The starting design is an 85-residue minibinder against a glutaredoxin from an unclassified member of Candidatus Methanoperedenaceae. Glutaredoxins are small redox proteins, and this one carries the family's Cys-Pro-Phe-Cys motif. Every structure and every verdict on binding here is computed from a modelled interface, not measured at the bench.

Target sequence: MVSVKLYSAQSCPFCAMARNFFKGAGVEFEDIDMSKDPDAAEEMVRKSGKMLIPQIEIGDTIIVGFDEEAIKRELGIDV
Starting binder sequence: SEEEEAERAFPAMVFHEGRPYTFLVRMEGDDLSARRLRPGEEESLDAYIEAFLRRAAGMSSRERSSMWRRVKDVVEEAFLEVLAQ

This is the structural model for those sequences.
Amino acid sequence: MVSVKLYSAQSCPFCAMARNFFKGAGVEFEDIDMSKDPDAAEEMVRKSGKMLIPQIEIGDTIIVGFDEEAIKRELGIDV
Amino acid sequence: SEEEEAERAFPAMVFHEGRPYTFLVRMEGDDLSARRLRPGEEESLDAYIEAFLRRAAGMSSRERSSMWRRVKDVVEEAFLEVLAQ
Repeated sequence: MVSVKLYSAQSCPFCAMARNFFKGAGVEFEDIDMSKDPDAAEEMVRKSGKMLIPQIEIGDTIIVGFDEEAIKRELGIDV
Repeated sequence: SEEEEAERAFPAMVFHEGRPYTFLVRMEGDDLSARRLRPGEEESLDAYIEAFLRRAAGMSSRERSSMWRRVKDVVEEAFLEVLAQ
């Protein structure tokens, strides 16, 4: 099984869309809420080099943003 | 047209040096723009988010992906201006 991590915050509509997408698709994920965890935010930027959220780590790949087409491709989900 | 385009806005966020920066993204027809959220506007975010999520639910997955790519571009540009100040 591939790991899925969502780097997210409160008051973030694209983060809410990502959560809804994963729940609707039956994809297990770890929701990393950076609103109260600056160390997690620093780790995200260190890994991806990008500051925009959400960021979605699927295995060794990081997708910056809620790009559904890219996420489906990495998860192998048919469209 | 004498009809005004309804302004549609929603927040987008950047984390820099462990701290969040929130931008208000505006959709005016086919154009997107972003500016930093002003102090006091945090109280309006719930309404913006709720309205945005309703609109997004009516989009196809291709439309949402395309919108995100455009939002990423304008927010990154706006954040570079913040760093320049």

The binder sits over the motif with one strand and two helices. Its first strand (Phe10 to His16) runs beside the target loop from Met51 to Ile53, where Met13 and Phe15 make backbone hydrogen bonds to Ile53 and Met51. Phe15 also reaches the target's Ala9, Met34 and Ala41. From the second helix, Ile49, Phe52, Leu53 and Ala56 cover the target's Pro13, Phe14 and Met17. The third helix lays Trp68 over Phe14, Pro54, Val64 and Gly65, with Val75 and Lys72 on Leu52 and Arg64 in a salt bridge with Glu68.

The first trial combines phenylalanine 15 to isoleucine, glutamate 17 to arginine and tryptophan 68 to phenylalanine. With these three mutations, the binder is predicted to hold the target less firmly, so the starting design remains the incumbent. Ile15 keeps the target's Ala41 and Ile53 and the backbone bond to Met51, but loses Ala9 and Met34. Residue 17 has no steady contact afterwards, and Phe68 gives up Pro54 and Val64 while gaining Leu52. The smaller side chain at 15 may leave space unfilled, though the trial cannot separate the three.

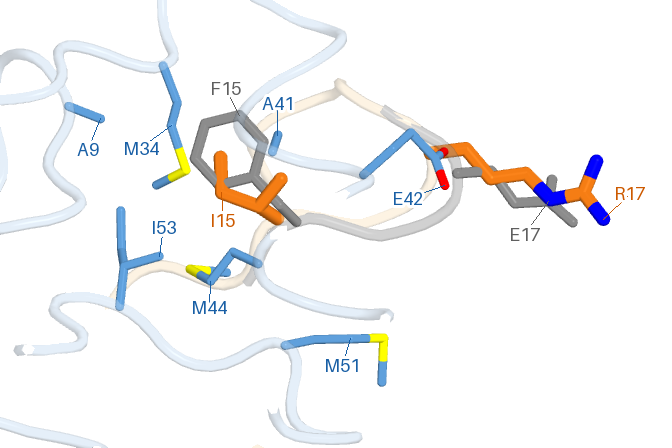
Phenylalanine 15 to isoleucine and glutamate 17 to arginine, old side chains gray and new ones orange, beside the target's Ala9, Met34, Ala41, Glu42 and Ile53 in blue. In every panel, a dashed line is a polar contact in that particular model; the discussion ignores those that don't recur across predictions.

The second trial makes valine 14 to leucine, on the first strand. According to the structural model, this mutation increases binding to the target, and it becomes part of the incumbent. Both side chains lie against the target's Met51 and Leu52. Leucine is larger and just as greasy, so it probably covers that pair more fully. Nearby, Met13 also picks up Cys12.

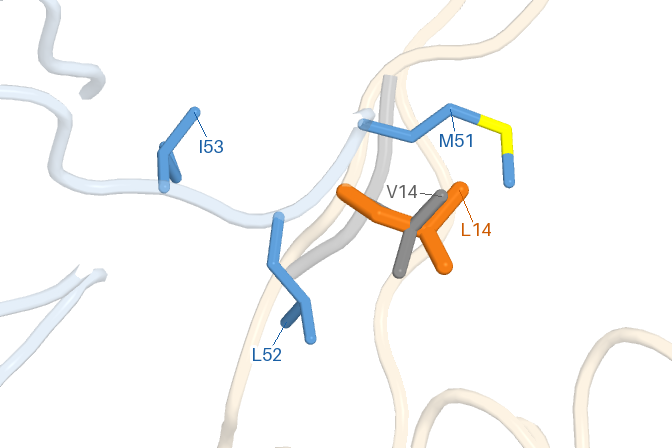
Valine 14 to leucine, facing the target's Met51, Leu52 and Ile53.

The third trial takes the same position further, with leucine 14 to phenylalanine. If this mutation is made, binding to the target is likely to be much poorer, and Leu14 stays. The listed contacts are the same before and after, Met51 and Leu52, so they do not explain the drop. The bulk of the ring is a plausible culprit.

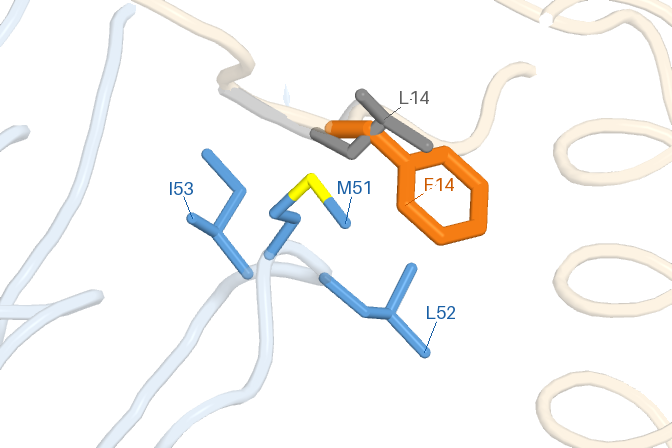
Leucine 14 to phenylalanine, with the target's Met51, Leu52 and Ile53.

The fourth trial joins leucine 14 to valine, phenylalanine 52 to asparagine and arginine 69 to tyrosine. Versus the incumbent, this triple variant is probably a far weaker binder, and it is set aside. Val14 still meets Met51 and Leu52. Phe52 had covered the target's Pro13, Phe14 and Met17, whereas Asn52 touches only Pro13. Tyr69 gains a hydrogen bond to Asp67, where Arg69 had no steady contact. A polar side chain replacing an aromatic one on a greasy patch is a likely cost, but the three changes are not isolated.

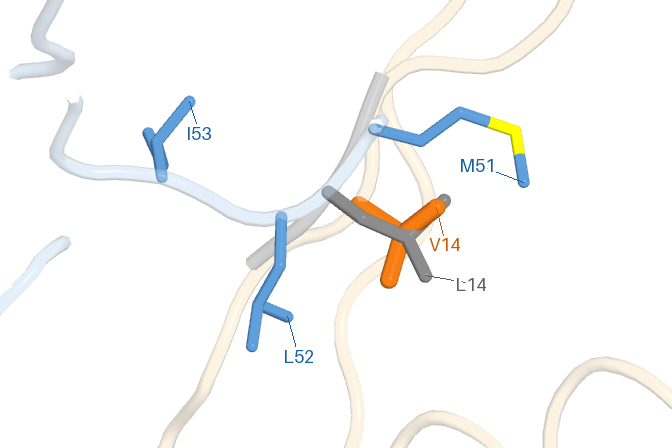
Leucine 14 to valine, against the target's Met51, Leu52 and Ile53.

The fifth trial is valine 75 to tyrosine, on the third helix. Now, when it comes to this mutation, predicted binding to the target gets far worse, and the incumbent is unchanged. Both residues touch Leu52. Trp68 gains the target's Phe66 and Asp67, including a hydrogen bond to the backbone of Phe66, but Pro11 loses Pro13, Met13 loses Ala9 and Ile49 loses Ser11. Tyrosine is much larger than valine, and making room for it may disturb the rest of the interface.

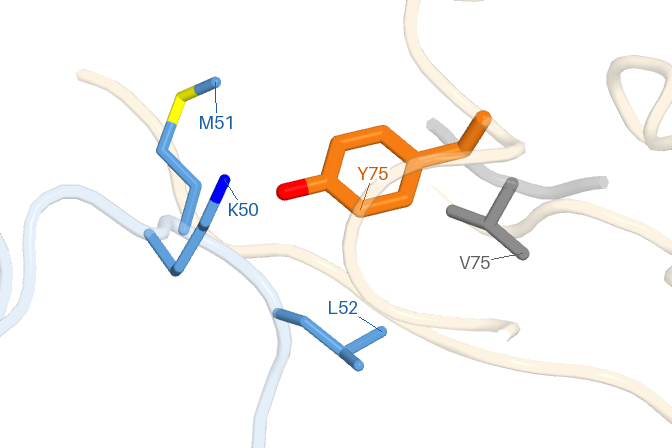
Valine 75 to tyrosine, near the target's Lys50, Met51 and Leu52.

The sixth trial tests tryptophan 68 to phenylalanine alone. With this mutation, the binder is predicted to hold the target just as firmly, and Trp68 stays in the incumbent. Trp68 lies on the target's Phe14, Leu52, Val64 and Gly65; Phe68 keeps all of these but Val64 and adds Ile53. Either aromatic ring seems to suit this greasy surface.

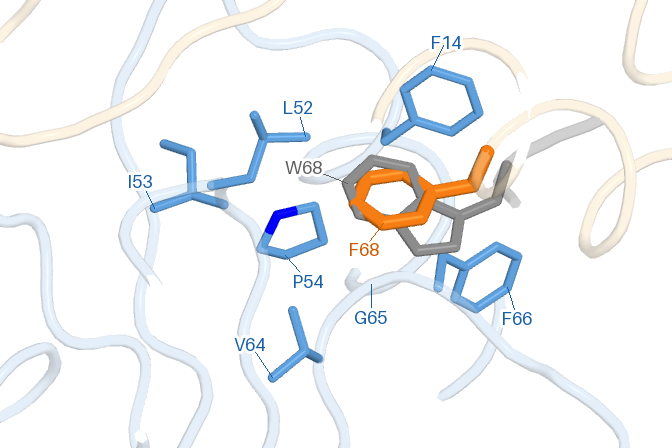
Tryptophan 68 to phenylalanine, over the target's Phe14, Leu52, Ile53, Val64 and Gly65.

The seventh trial combines glycine 18 to valine, phenylalanine 52 to leucine and phenylalanine 79 to methionine. According to the structural model, this set sharply decreases binding to the target, and none of it is kept. Val18 settles on the target's Pro38 and Glu42, which Gly18 only brushes. Leu52 holds Pro13 and Phe14 but loses Met17, and Met79 has only a faint touch on Met51, where Phe79 made a firm one. Two aromatic rings are lost together, which may explain the fall, though no single change can be blamed.

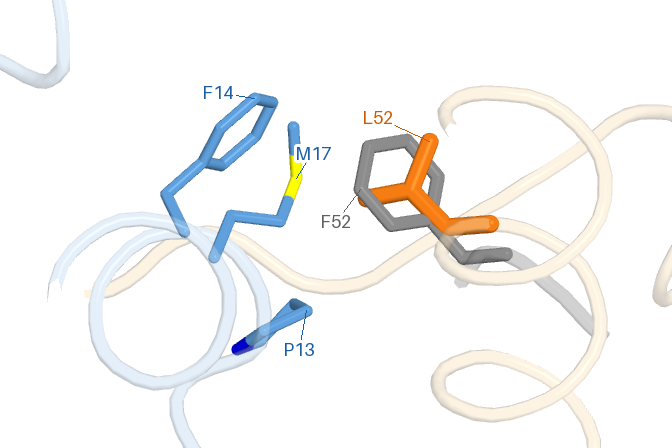
Phenylalanine 52 to leucine, by the target's Pro13, Phe14 and Met17.

The eighth trial is serine 61 to asparagine, at the start of the third helix's contact with the target. If this mutation is made, binding to the target is likely to be comparable, and Ser61 remains. Serine rests on Glu68 and hydrogen-bonds to Glu69; asparagine rests on Glu68 and hydrogen-bonds to its backbone instead. One small polar contact appears to replace another.

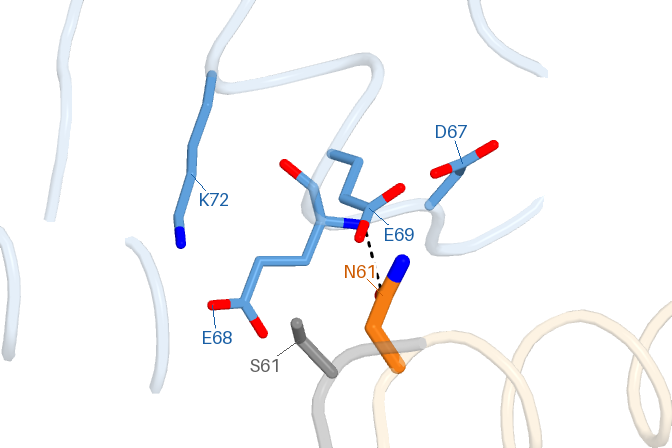
Serine 61 to asparagine, beside the target's Asp67, Glu68, Glu69 and Lys72.

The ninth trial brings together methionine 13 to threonine, phenylalanine 52 to glycine and lysine 72 to glutamine. Versus the incumbent, this variant is probably a far weaker binder, and the incumbent stands. Thr13 keeps Cys12, Ile53 and the backbone bond to Ile53 but loses Ala9. Gly52 has no steady contact, and Gln72 adds Val64 to Leu52. The whole binder also shifts on the target, and Leu53 loses Pro13 and Ala16. Removing the side chain at 52 probably matters, but the combination hides each share.

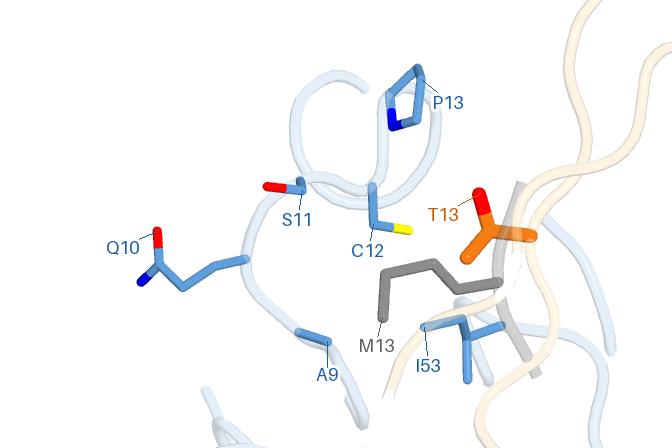
Methionine 13 to threonine, near the target's Ala9, Ser11, Cys12 and Ile53.

The tenth trial makes glutamate 17 to arginine alone, in the loop after the first strand. Now, when it comes to this mutation, predicted binding to the target stays where it was, and Glu17 is retained. The charge facing the target's Glu42 turns from like to opposite, yet both side chains only graze that residue. The contact is probably too slight for the charge to count.

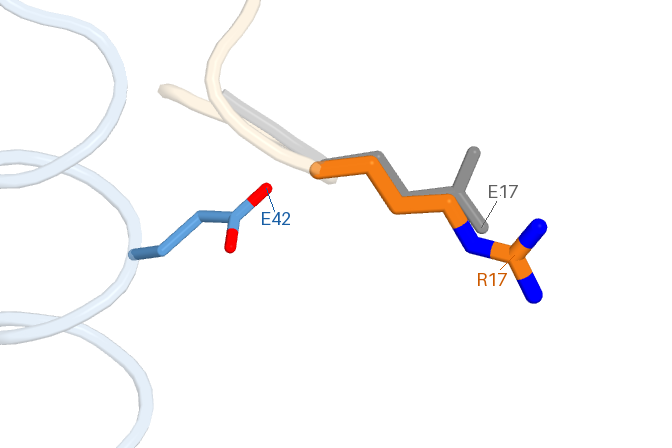
Glutamate 17 to arginine, facing the target's Glu42.

The eleventh trial is serine 65 to alanine, on the third helix. With this mutation, the binder is predicted to hold the target more firmly, and Ala65 joins the incumbent. Ser65 has only faint contact with the target's Phe66, Asp67, Glu68 and Glu69, while Ala65 rests on Asp67. Met13 loses Cys12. Perhaps a small nonpolar side chain fits here without burying a hydroxyl that has no steady partner.

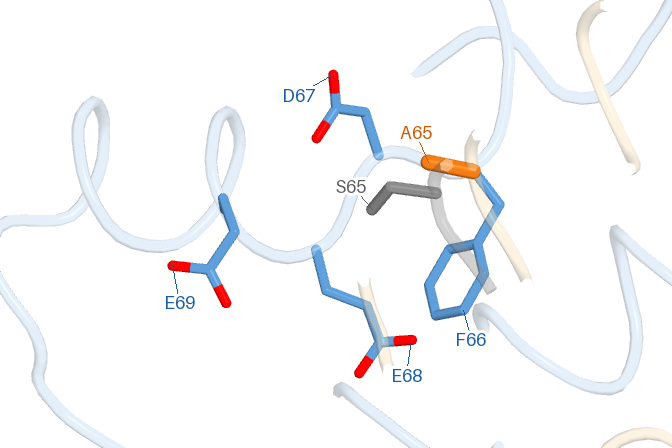
Serine 65 to alanine, with the target's Phe66, Asp67, Glu68 and Glu69.

The twelfth trial returns to the first strand with phenylalanine 15 to methionine. According to the structural model, this mutation greatly decreases binding to the target, so Phe15 stays. Met15 keeps Met34, Ala41, Ile53 and the backbone bond to Met51, trades Ala9 for Met44, and several neighbors even gain contacts. The contact list does not account for so large a loss; the missing aromatic ring is the likeliest reason.

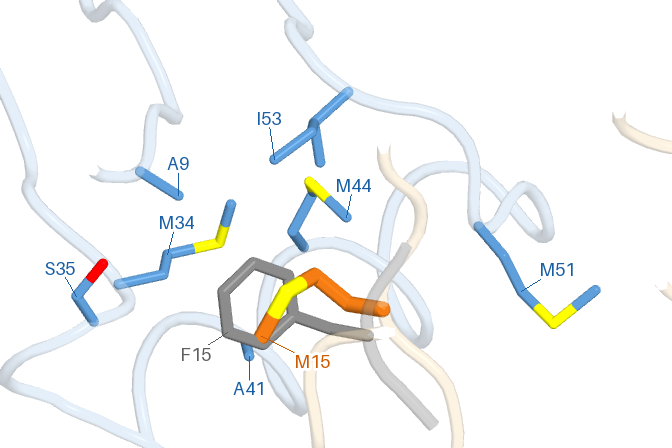
Phenylalanine 15 to methionine, among the target's Ala9, Met34, Ala41, Met44 and Ile53.

The thirteenth trial combines methionine 13 to isoleucine, glutamate 17 to arginine and tryptophan 68 to phenylalanine. If these mutations are made, binding to the target is likely to be better, and all three enter the incumbent. Ile13 keeps Ile53 and its backbone bond, gains Cys12 and gives up Ala9 and Ser11. Arg17 still only grazes Glu42, while Phe68 adds Leu52 and Ile53 to Phe14, Val64 and Gly65. Because the changes at 17 and 68 are each neutral alone in an earlier background, Ile13 may supply much of the gain, but it is not tested by itself.

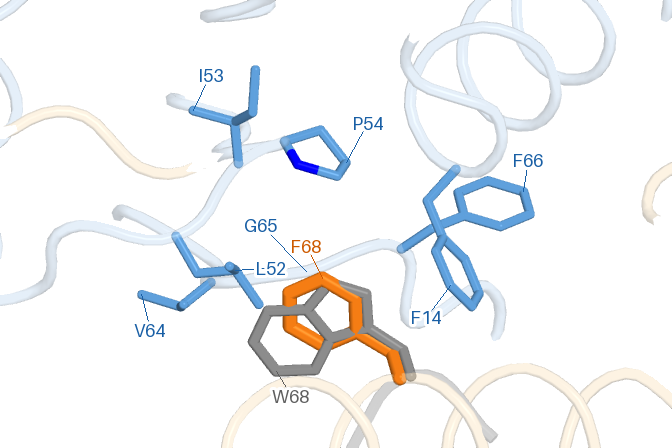
Tryptophan 68 to phenylalanine, against the target's Phe14, Leu52, Ile53, Val64 and Gly65.

The fourteenth trial puts arginine 17 to glutamine, leucine 53 to glycine and methionine 67 to glutamine together. Versus the incumbent, this variant is probably the weaker binder, and it is not adopted. Gln17 grazes Glu42 as Arg17 does, and Gln67 still touches Phe14. Leu53, however, covers the target's Pro13 and Met17, and Gly53 has no steady contact. That lost greasy cover is a likely cause, if not a proven one.

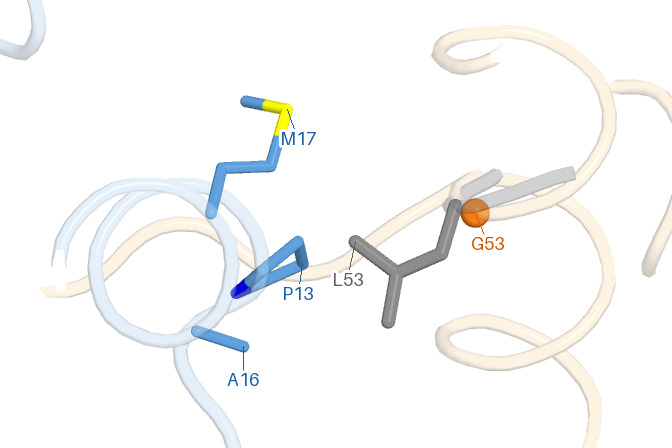
Leucine 53 to glycine, by the target's Pro13, Ala16 and Met17.

The fifteenth trial is isoleucine 49 to lysine, on the second helix. Now, when it comes to this mutation, predicted binding to the target stays level, and Ile49 remains. Lys49 keeps Ser11 and Pro13 and adds Cys12, while the binder's Asp46 gains a hydrogen bond to Ser11. These additions bring no predicted gain, perhaps because a charged side chain is less at home here than a greasy one.

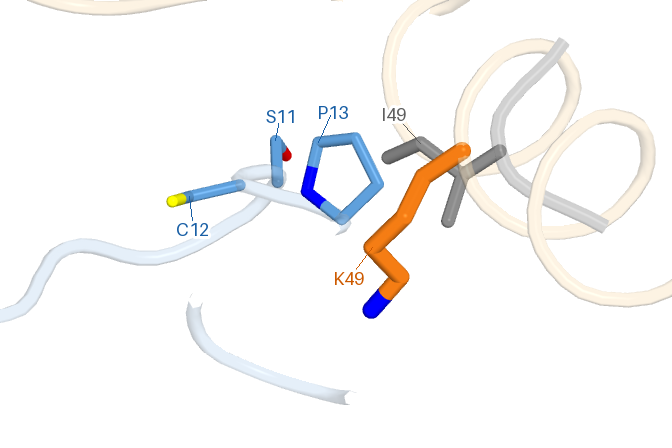
Isoleucine 49 to lysine, over the target's Ser11, Cys12 and Pro13.

The sixteenth trial is lysine 72 to leucine, on the third helix. With this mutation, the binder is predicted to hold the target just as firmly, and Lys72 stays. Both side chains lie on Leu52. Leucine removes a positive charge close to the target's Lys50, and the binder's Glu76 forms a salt bridge with that lysine. Why this brings no predicted gain is not clear from the contacts.

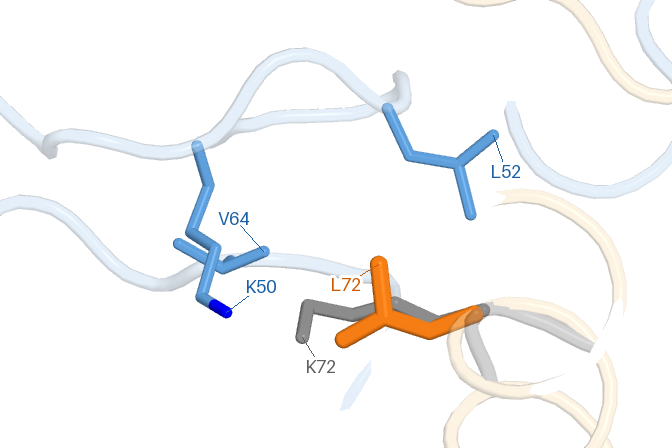
Lysine 72 to leucine, near the target's Lys50, Leu52 and Val64.

The seventeenth trial is arginine 64 to glutamine. According to the structural model, this mutation leaves binding to the target unaffected, and Arg64 is kept. The salt bridge with the target's Glu68 disappears; Gln64 touches Met17 instead, while Phe52 loses that methionine. The salt bridge seems to contribute little overall.

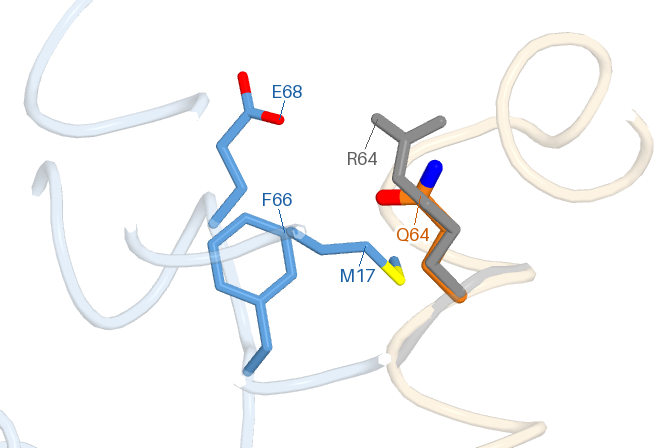
Arginine 64 to glutamine, beside the target's Met17, Phe66 and Glu68.

The eighteenth trial joins isoleucine 13 to glutamine, leucine 14 to phenylalanine and valine 75 to leucine. If these mutations are made, binding to the target is likely to be much poorer, and the incumbent is unchanged. Gln13 keeps Ile53 but loses Cys12 and the backbone bond. Phe14 and Leu75 keep their predecessors' contacts, while Phe68 loses Ile53 and Val64. Polar glutamine suits this greasy spot poorly, and phenylalanine 14 also fares badly alone, so the blame is probably shared.

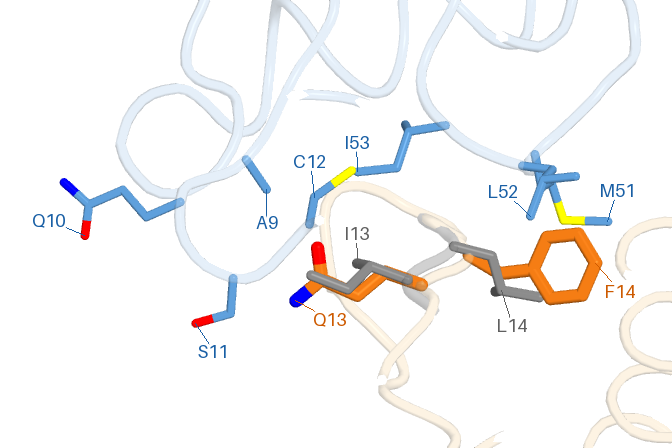
Isoleucine 13 to glutamine and leucine 14 to phenylalanine, along the target's Cys12, Met51, Leu52 and Ile53.

The nineteenth trial is leucine 45 to histidine, at the edge of the second helix. Versus the incumbent, this variant is probably the weaker binder, and Leu45 stays. His45 makes a firmer contact with the target's Ser11 than Leu45 does, but Leu53 loses Pro13 and Ala56 loses Met17. The new polar contact may not repay that lost greasy cover.

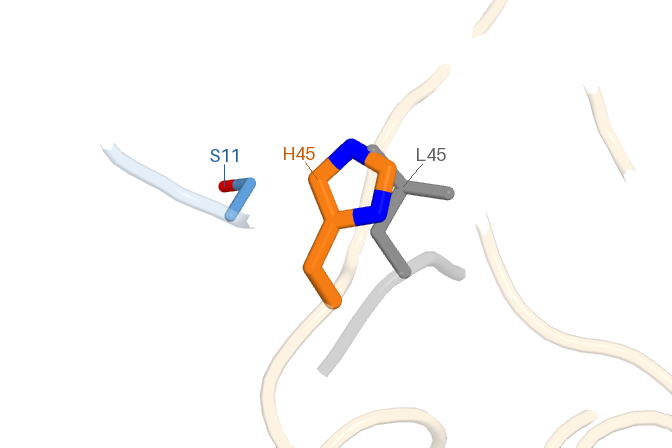
Leucine 45 to histidine, next to the target's Ser11.

The best design overall is therefore the incumbent from the thirteenth trial. It carries isoleucine 13, leucine 14, arginine 17, alanine 65 and phenylalanine 68, and is predicted to bind far better than the starting design.

Final binder sequence: SEEEEAERAFPAILFHRGRPYTFLVRMEGDDLSARRLRPGEEESLDAYIEAFLRRAAGMSSRERASMFRRVKDVVEEAFLEVLAQ

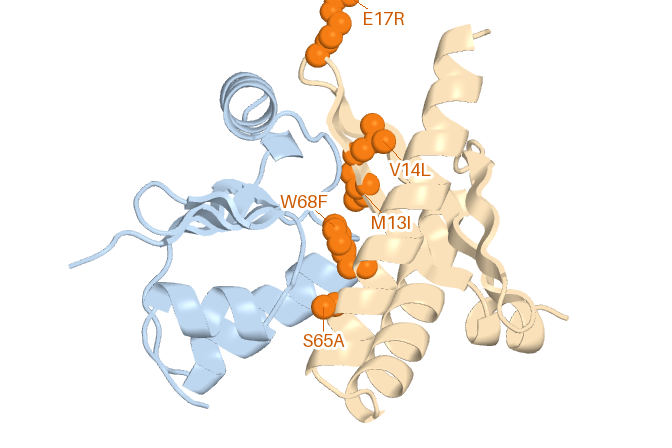
The whole final complex, target pale blue and binder pale orange, with the side chains that differ from the starting design as orange spheres.

What this target wants, as far as the predictions go, is a greasy, closely fitted surface. On the first strand they favor leucine at 14 over valine or phenylalanine, and phenylalanine at 15, where methionine alone is predicted to cost a great deal and isoleucine appears in a losing set. Isoleucine at 13 looks favorable beside Cys12 and Ile53, while threonine and glutamine there appear only in losing combinations.

On the second helix, Phe52 and Leu53 cover Pro13 and Met17, with Phe52 also on Phe14. Every set that replaces either one loses, so keeping both is the safer choice, although neither is tested alone. Leu45 is also better left in place than changed to histidine.

On the third helix, the predictions favor a small alanine at 65, an aromatic ring at 68 and valine at 75, where tyrosine is costly. Positions 17, 49, 61, 64 and 72 tolerate the single changes tried, so they offer room for other needs, but none of those changes is predicted to tighten binding. The things to avoid are polar or missing side chains over Pro13, Phe14 and Met17, and extra bulk against Leu52 from positions 14 and 75. A new contact or hydrogen bond at the rim is, by itself, a poor guide to a better design.